# Side-chain replacements in a minibinder modelled against an AbiEi family antitoxin

Target sequence: MNDKIASLVDRGVLLPLKKGVYVLGSPWRQQPLCLPLIANNLYGPSCVSLEYALAWHGVIPEGVFTVTSVTSRRAKAYETSLGYYTYQHIPESLVLVGARMESVTEGKGHYLMAGPTKALCDKLLLTRNLRLASLTAMETFLEDDLRVDRAMLKNPEPEVVTQYLSAGHKVPLFRLLGQVLEQWS

Starting binder sequence: MKIENLDKGLILILKYLAEDSKGSIKITLESEGQSSGWYKVIINVEGEQITILVYLNFEKLKKIDFIFR

This is the structural model for those sequences.
Amino acid sequence: MNDKIASLVDRGVLLPLKKGVYVLGSPWRQQPLCLPLIANNLYGPSCVSLEYALAWHGVIPEGVFTVTSVTSRRAKAYETSLGYYTYQHIPESLVLVGARMESVTEGKGHYLMAGPTKALCDKLLLTRNLRLASLTAMETFLEDDLRVDRAMLKNPEPEVVTQYLSAGHKVPLFRLLGQVLEQWS
Amino acid sequence: MKIENLDKGLILILKYLAEDSKGSIKITLESEGQSSGWYKVIINVEGEQITILVYLNFEKLKKIDFIFR
């Protein structure tokens, strides 16, 4: 069994993601790979968020090659032939807050992707040593440090910010975020 | 509808794993459905298990049986 699997990997028929988990290589797969869907299935429960989700929504200008996710499980990272996948811990009650069910581009399939507001909330939650005391400081952090394009946030999701506030972590930061997003809409 | 229309890569893998196997090959779809989409295909051969994430297009295949030979 293991020798046969190694042969399939050597021949490019199987592409390994982690021990015991594979996808089909080209040309054997009939549909393009969907990296967020892979991320959901590689380590769960999880939701694609953070820089990858921000870039996916066009909120930041960078191309993001790491598929970044949040999870209620311990943090994890996988280096695969399909790129790098990271999972950062957030409280279980927040994993699905502001998450959207997205459809793959071709064919049928779904994956969990953070909406823009969730992606920002998760980023604030996970940024260590962040101390912001004013609306101007929050705006500067979002636009200069995170390079957020405020034009891409004209439809904020205030209920998402409220739920992050209710979780009780970094309350002053989420209060400021909510005020800034309302001002920018 | 013939199984070879399902996914040539999956069929290739199943035939290769079955070659000279003295044990059964058991194939499980983690998601119980007949609609096309992404599936976790769990393959057990001689007590070893692997999982393949693969797109299965049941609309082209209609009434396909994953009966392994």

The target is a type IV toxin-antitoxin system AbiEi family antitoxin domain-containing protein from Gammaproteobacteria. The 69-residue binder lays its first helix against target Lys4, Leu8 and Leu14, while its third strand pairs with the target backbone at Gly20 and Tyr22. Its second strand reaches target Leu37 and Asn41.

All structures and outcomes here come from computation, and none from experiment. Each candidate is built from and compared with the current lead, initially the starting binder.

## The paired strand and neighbouring helix

The first candidate changes lysine 40 to threonine and isoleucine 52 to glutamate, and predicted affinity decreases sharply. In the current lead, Lys40 rests on target Asn41 and Ile52 on target Leu14 and Leu24. The candidate cannot be placed reliably, but a charge between those leucines is plausibly costly.

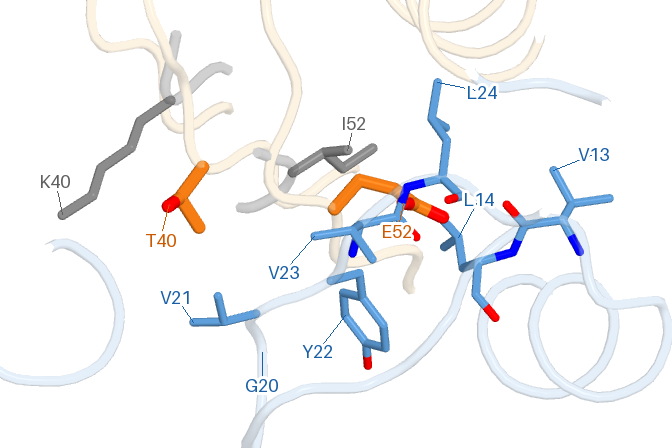
Isoleucine 52 to glutamate and lysine 40 to threonine, overlaid on the lead's pose near target Leu14, Tyr22 and Leu24, with old side chains gray, new ones orange and target residues blue. In every panel, a dashed line is a polar contact in that particular model; the text follows the consensus of the predictions, so the two can differ.

Changing leucine 6 to histidine, isoleucine 52 to valine, leucine 53 to glutamate and tyrosine 55 to arginine also brings a large decrease in predicted affinity. Binder Leu6 has no steady contact, but Leu53 covers target Val23 and Asn41, and Tyr55 meets target Gln31. No dependable pose emerges, perhaps because the strand loses nonpolar surface at several positions.

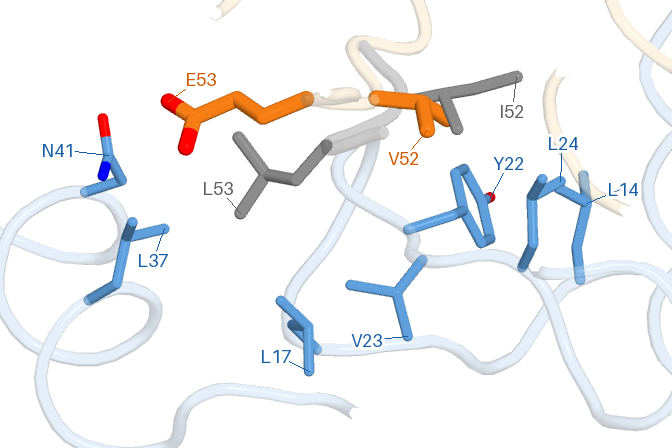
Isoleucine 52 to valine and leucine 53 to glutamate, superposed on the lead's pose beside target Leu14, Val23, Leu24 and Asn41.

With glycine 9 to lysine, leucine 12 to methionine, isoleucine 52 to phenylalanine and glutamate 59 to arginine, predicted affinity decreases. Binder Gly9 and Leu12 lie near target Trp28, while Glu59 has no regular partner. Larger side chains at 9 and 52 might crowd the interface, though the pose is too uncertain to tell.

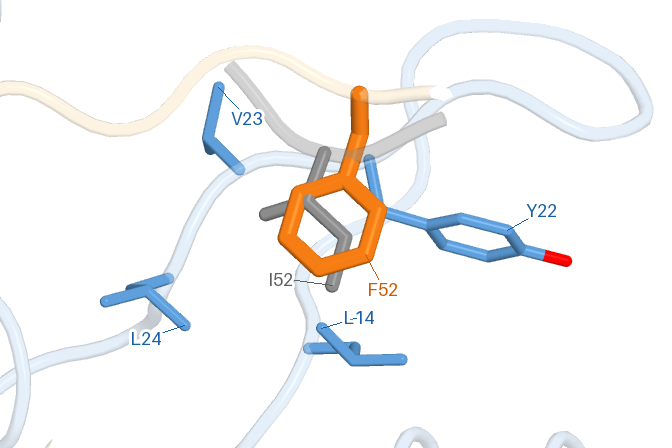
Isoleucine 52 to phenylalanine, placed on the lead's pose near target Leu14, Tyr22 and Leu24.

Predicted affinity decreases when tyrosine 16 to arginine accompanies glutamate 59 to aspartate. Binder Tyr16 lies across target Lys4, Ser7 and Leu8, hydrogen-bonding to the first two. The new contacts are unresolved, but arginine removes the ring and could bring positive charge close to target Lys4 and Arg11.

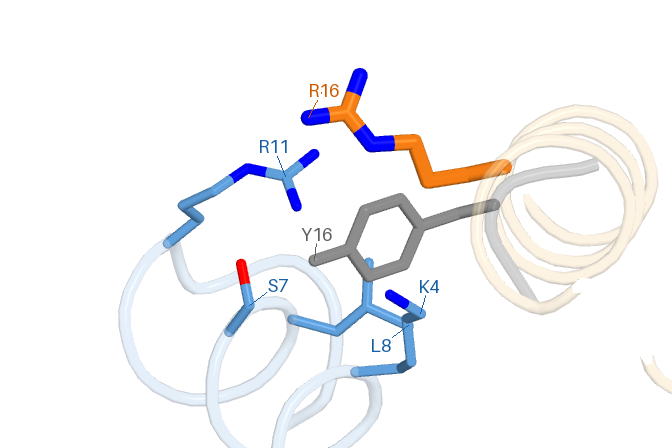
Tyrosine 16 to arginine, with target Lys4, Ser7, Leu8 and Arg11.

Leucine 17 to glutamine with isoleucine 52 to alanine decreases predicted affinity steeply. Binder Leu17 normally sits against target Met1 and Lys4. The candidate lacks a trustworthy pose; a polar residue at 17 and a possible cavity at 52 could both contribute.

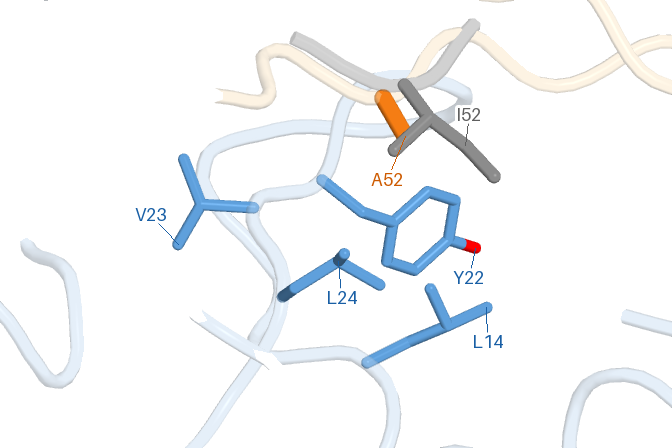
Isoleucine 52 to alanine, facing target Leu14, Val23 and Leu24.

For isoleucine 52 to threonine and glutamate 59 to glutamine, the decrease in predicted affinity is again large, and placement is uncertain. Since binder Glu59 makes no steady contact, position 52 is the likelier cause. Threonine keeps isoleucine's branching but offers the target leucines a smaller, more polar side chain.

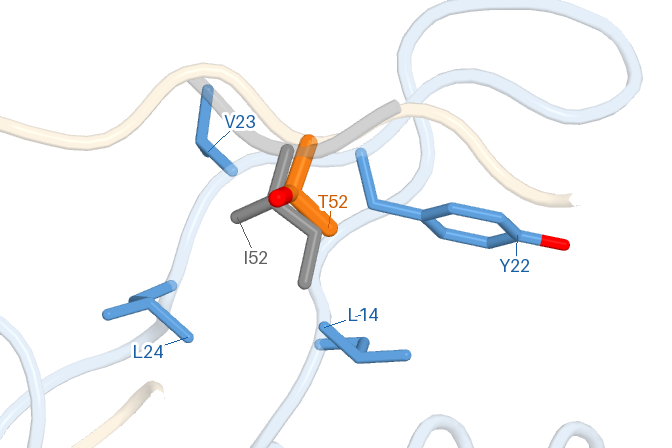
Isoleucine 52 to threonine, among target Leu14, Tyr22 and Leu24.

## The loops and outer contacts

Aspartate 7 to arginine with glutamate 48 to tyrosine leaves predicted affinity essentially unchanged. Binder Tyr48 keeps the contact with target Met1 and adds packing and a hydrogen bond to Asn2, while position 7 loses its faint contacts. The binder shifts, gaining interactions elsewhere but losing packing on target Lys4 and Val23, so the effects may cancel. Neither replacement is retained.

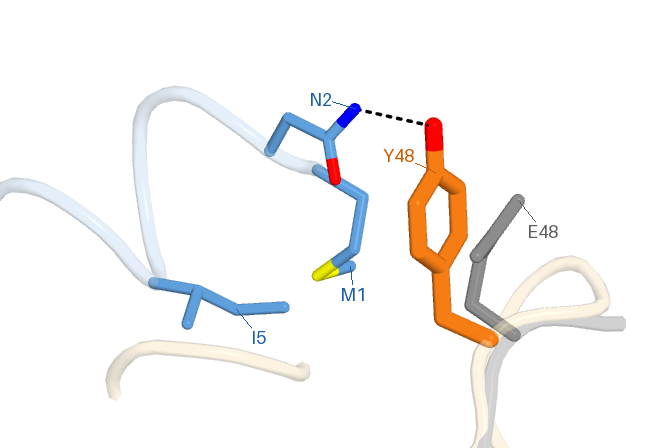
Glutamate 48 to tyrosine, beside target Met1, Asn2 and Ile5.

Isoleucine 27 to valine and glutamate 32 to leucine together increase predicted affinity substantially. Binder position 27 has no steady target contact before or after, whereas Leu32 settles against target Asn41, which Glu32 did not engage. Binder Trp38 gains a hydrogen bond to the backbone of target Lys108, although the helix loses bonds to target Ser7 and Lys4. The new loop packing is a plausible explanation, but an effect of Val27 on the fold remains possible. This candidate becomes the current lead.

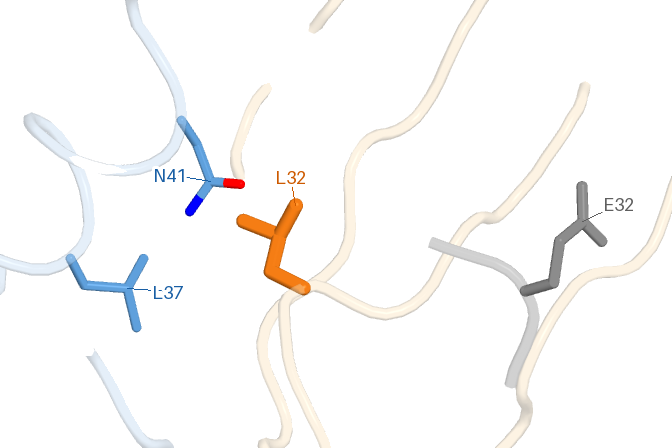
Glutamate 32 to leucine near target Leu37 and Asn41, with the old binder overlaid on the new pose.

Predicted affinity increases with glutamine 34 to phenylalanine and leucine 53 to isoleucine. Binder Gln34 only grazes target His110, but Phe34 nestles among Met101, His110, Tyr111 and Leu112 and hydrogen-bonds to His110 through its backbone. The ring appears to exploit a largely nonpolar patch. Binder Ile53, of a type that suits strands, keeps the pairing with target Tyr22 and adds contact with Val21. Either could help, and both enter the current lead.

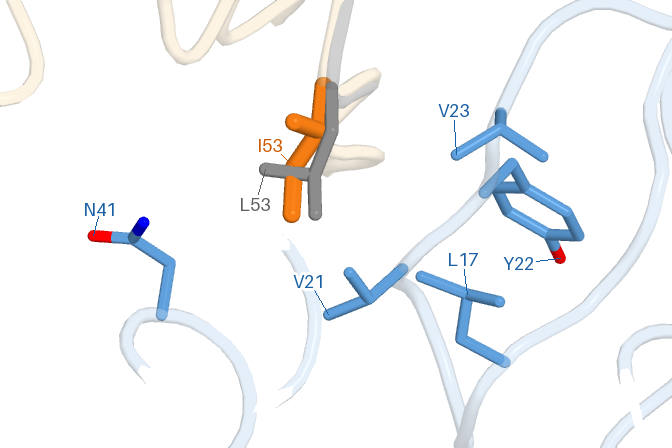
Leucine 53 to isoleucine, with target Val21, Tyr22 and Val23.

The combination of aspartate 7 to methionine and lysine 40 to glutamate decreases predicted affinity markedly. Binder Met7 finds no steady partner, and position 40 still only brushes target Asn41. Despite some new contacts, binder Leu32 leaves Asn41 and Phe34 loses packing with target His110 and Tyr111, suggesting an indirect disturbance of that loop.

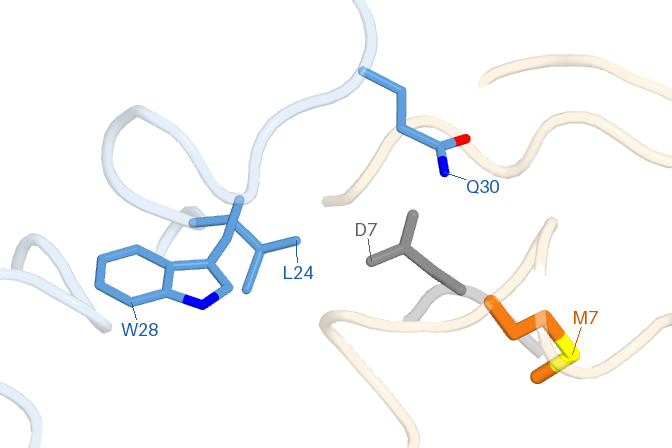
Aspartate 7 to methionine, near target Leu24, Trp28 and Gln30.

## The sheet and its margins

Tryptophan 38 to glutamine with isoleucine 52 to phenylalanine produces a large decrease in predicted affinity, with no reliable pose. Binder Trp38 both covers target Leu37 and bonds to the Lys108 backbone. Glutamine can donate a hydrogen bond but lacks the broad ring, and Phe52 may also fit poorly against target Leu14, Val23 and Leu24.

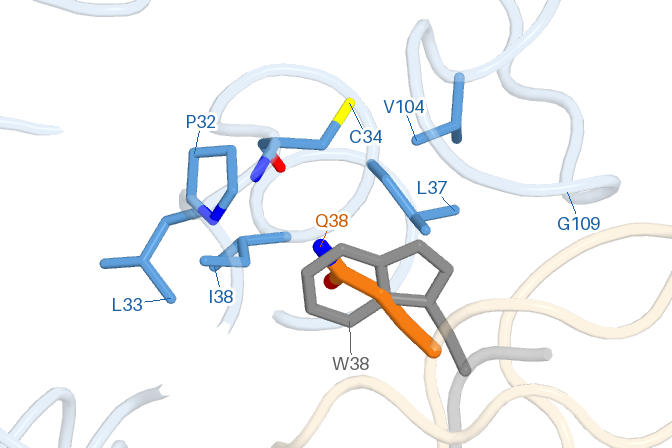
Tryptophan 38 to glutamine, near target Leu33, Leu37 and Val104.

The next candidate carries leucine 10 to isoleucine, lysine 40 to arginine, valine 45 to histidine and glutamate 48 to valine, and predicted affinity increases. Binder Arg40 turns a marginal contact into a hydrogen bond with the backbone of target Asn41. Binder Val48 reaches target Asn2 as well as Met1, His45 stays on Met1, and Ile10 lightly meets Leu24. Binder Tyr16 also regains its bond to target Ser7. The contributions cannot be separated, and all four replacements pass into the current lead.

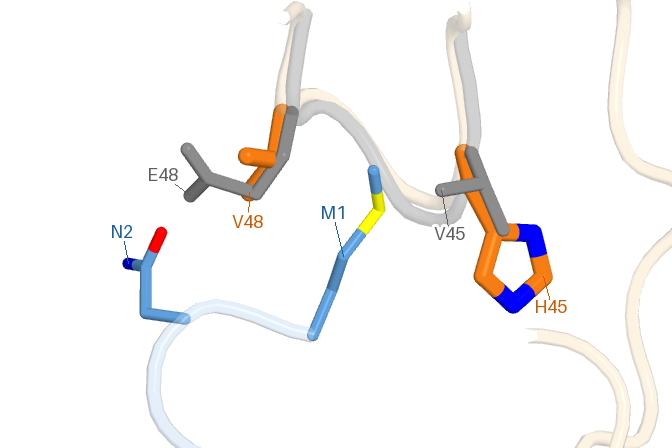
Glutamate 48 to valine and valine 45 to histidine, beside target Met1 and Asn2.

Predicted affinity decreases greatly with glutamate 19 to lysine and isoleucine 53 to proline. Binder position 19 keeps its backbone bond to target Lys4, although like charges may now repel. Binder Pro53 touches target Val23 instead of Val21 and no longer pairs with Tyr22, consistent with proline's missing amide hydrogen. Neighbouring Ile52 also loses contact with target Leu24.

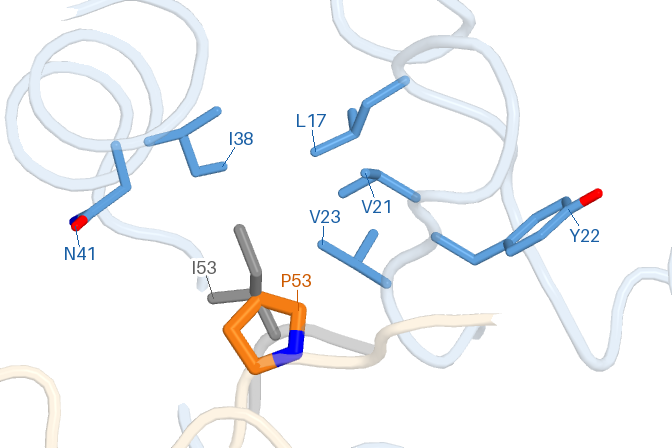
Isoleucine 53 to proline, opposite target Val21, Tyr22 and Val23.

Changing aspartate 7 to phenylalanine and isoleucine 10 to valine decreases predicted affinity. Both binder positions lose only glancing contacts around target Leu24, and binder Val54 gains packing there. These small differences do not explain the outcome.

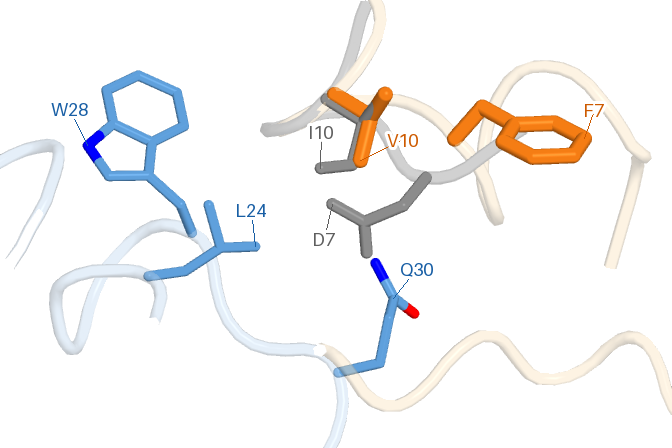
Aspartate 7 to phenylalanine and isoleucine 10 to valine, near target Leu24, Trp28 and Gln30.

A steep decrease in predicted affinity follows isoleucine 43 to lysine with isoleucine 53 to lysine. Binder Ile43 hardly reaches target Met1, while Ile53 lies against target Val21. The resulting pose is unreliable, but the new charges could disfavor that nonpolar contact or unsettle the binder's own sheet.

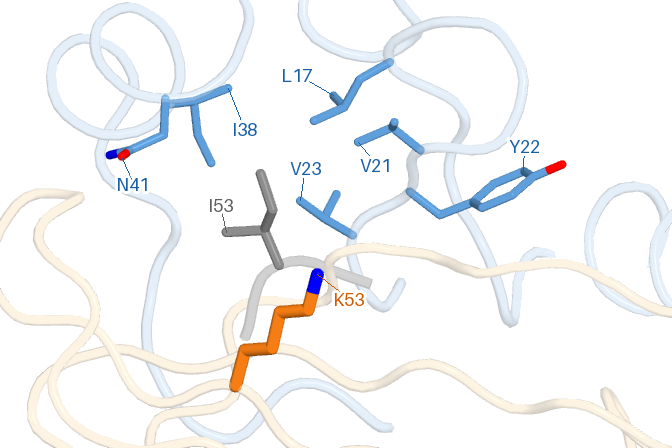
Isoleucine 53 to lysine, superposed on the lead's pose beside target Val21, Tyr22 and Val23.

## The helix, loop and central strand

With aspartate 7 to leucine, isoleucine 13 to phenylalanine, glutamate 19 to arginine and phenylalanine 34 to tryptophan, predicted affinity decreases considerably. Binder Trp34 keeps target Met101 and Leu112 but loses His110 and Tyr111, so the larger ring may fit less well. Binder Phe13 trades target Val13 for Trp28, Arg19 keeps the backbone bond to target Lys4, and Leu7 has no steady contact. No single replacement can be blamed.

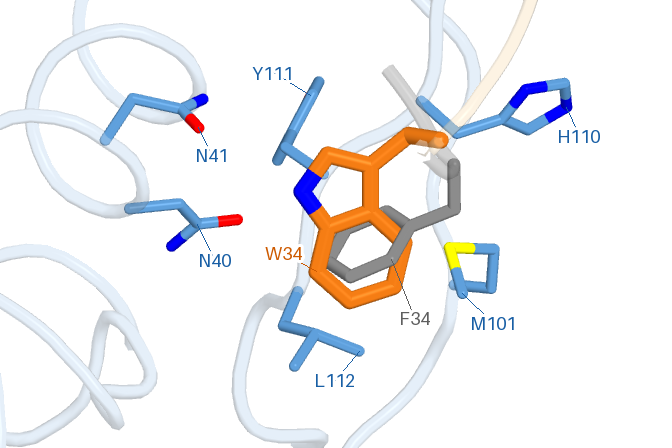
Phenylalanine 34 to tryptophan, with target Met101, His110, Tyr111 and Leu112.

Threonine 51 to lysine and isoleucine 52 to aspartate decrease predicted affinity by a wide margin, leaving the pose undefined. Binder Thr51 pairs with the backbone of target Gly20 and Tyr22, and Ile52 contacts target Leu14, Tyr22, Val23 and Leu24. Aspartate favors strands poorly and would probably be costly to bury there.

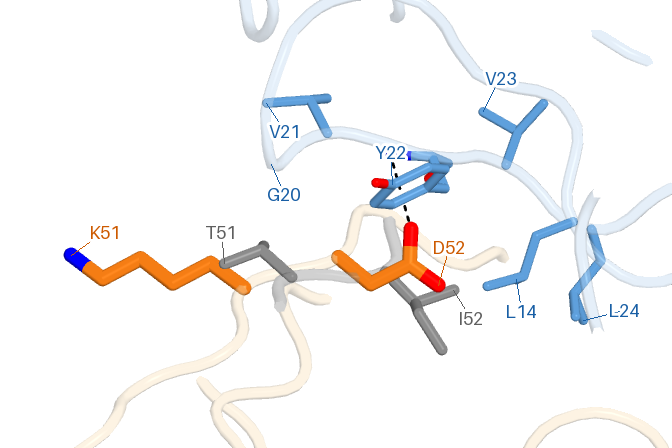
Threonine 51 to lysine and isoleucine 52 to aspartate, along target Gly20 to Leu24 and near Leu14.

Combining tyrosine 16 to aspartate, leucine 32 to serine, histidine 45 to valine and isoleucine 52 to glutamine yields a large decrease in predicted affinity. In the current lead these positions contact target Leu8, Asn41, Met1 and Leu14, respectively. No convincing pose is found, possibly because polar groups replace packing surfaces across the interface.

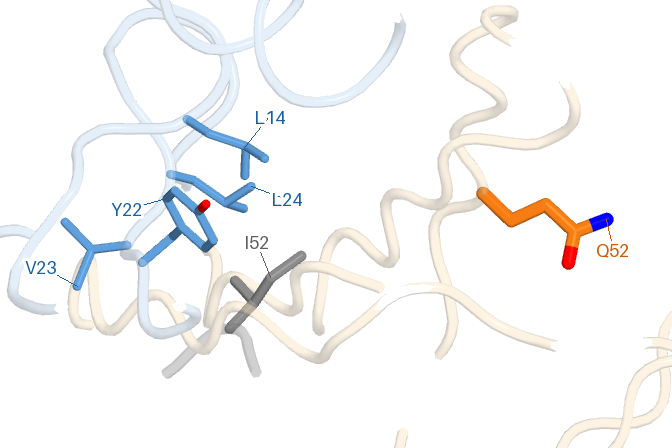
Isoleucine 52 to glutamine, overlaid on the lead's pose near target Leu14, Tyr22 and Leu24.

## What the target favors

The best design is the current lead, with Ile10, Val27, Leu32, Phe34, Arg40, His45, Val48 and Ile53. Its interface is modelled confidently, and its predicted affinity is far above that of the starting binder.

Best design sequence: MKIENLDKGIILILKYLAEDSKGSIKVTLESLGFSSGWYRVIINHEGVQITIIVYLNFEKLKKIDFIFR

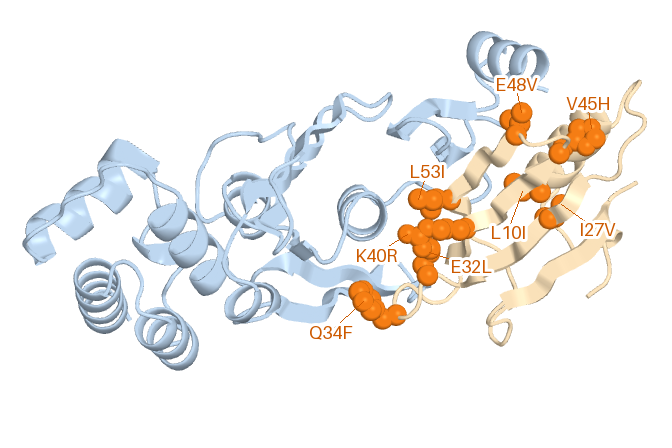
The whole final complex, with the target pale blue, the binder pale orange and side chains that differ from the start as orange spheres.

The predictions favor a binder strand that pairs with target Gly20 and Tyr22 through positions 51 and 53, with a branched nonpolar residue at 53 and isoleucine at 52 against target Leu14 and Leu24. Every candidate replacing Ile52 fares worse, although each carries other replacements too. On the binder helix, Ile13, Tyr16 and Leu17 supply nonpolar and aromatic cover around target Lys4 and Leu8.

Farther out, the models favor leucine at binder position 32 and arginine at 40 beside target Asn41, phenylalanine at 34 against target Met101 and His110 to Leu112, and tryptophan at 38 over target Leu37. Binder His45 and Val48 cover target Met1.

With the caution that no replacement is tested alone, the predictions argue against charge at binder positions 16, 52 and 53, proline in the paired strand, a larger ring at 34, and nonpolar side chains at 7, where they find no steady partner.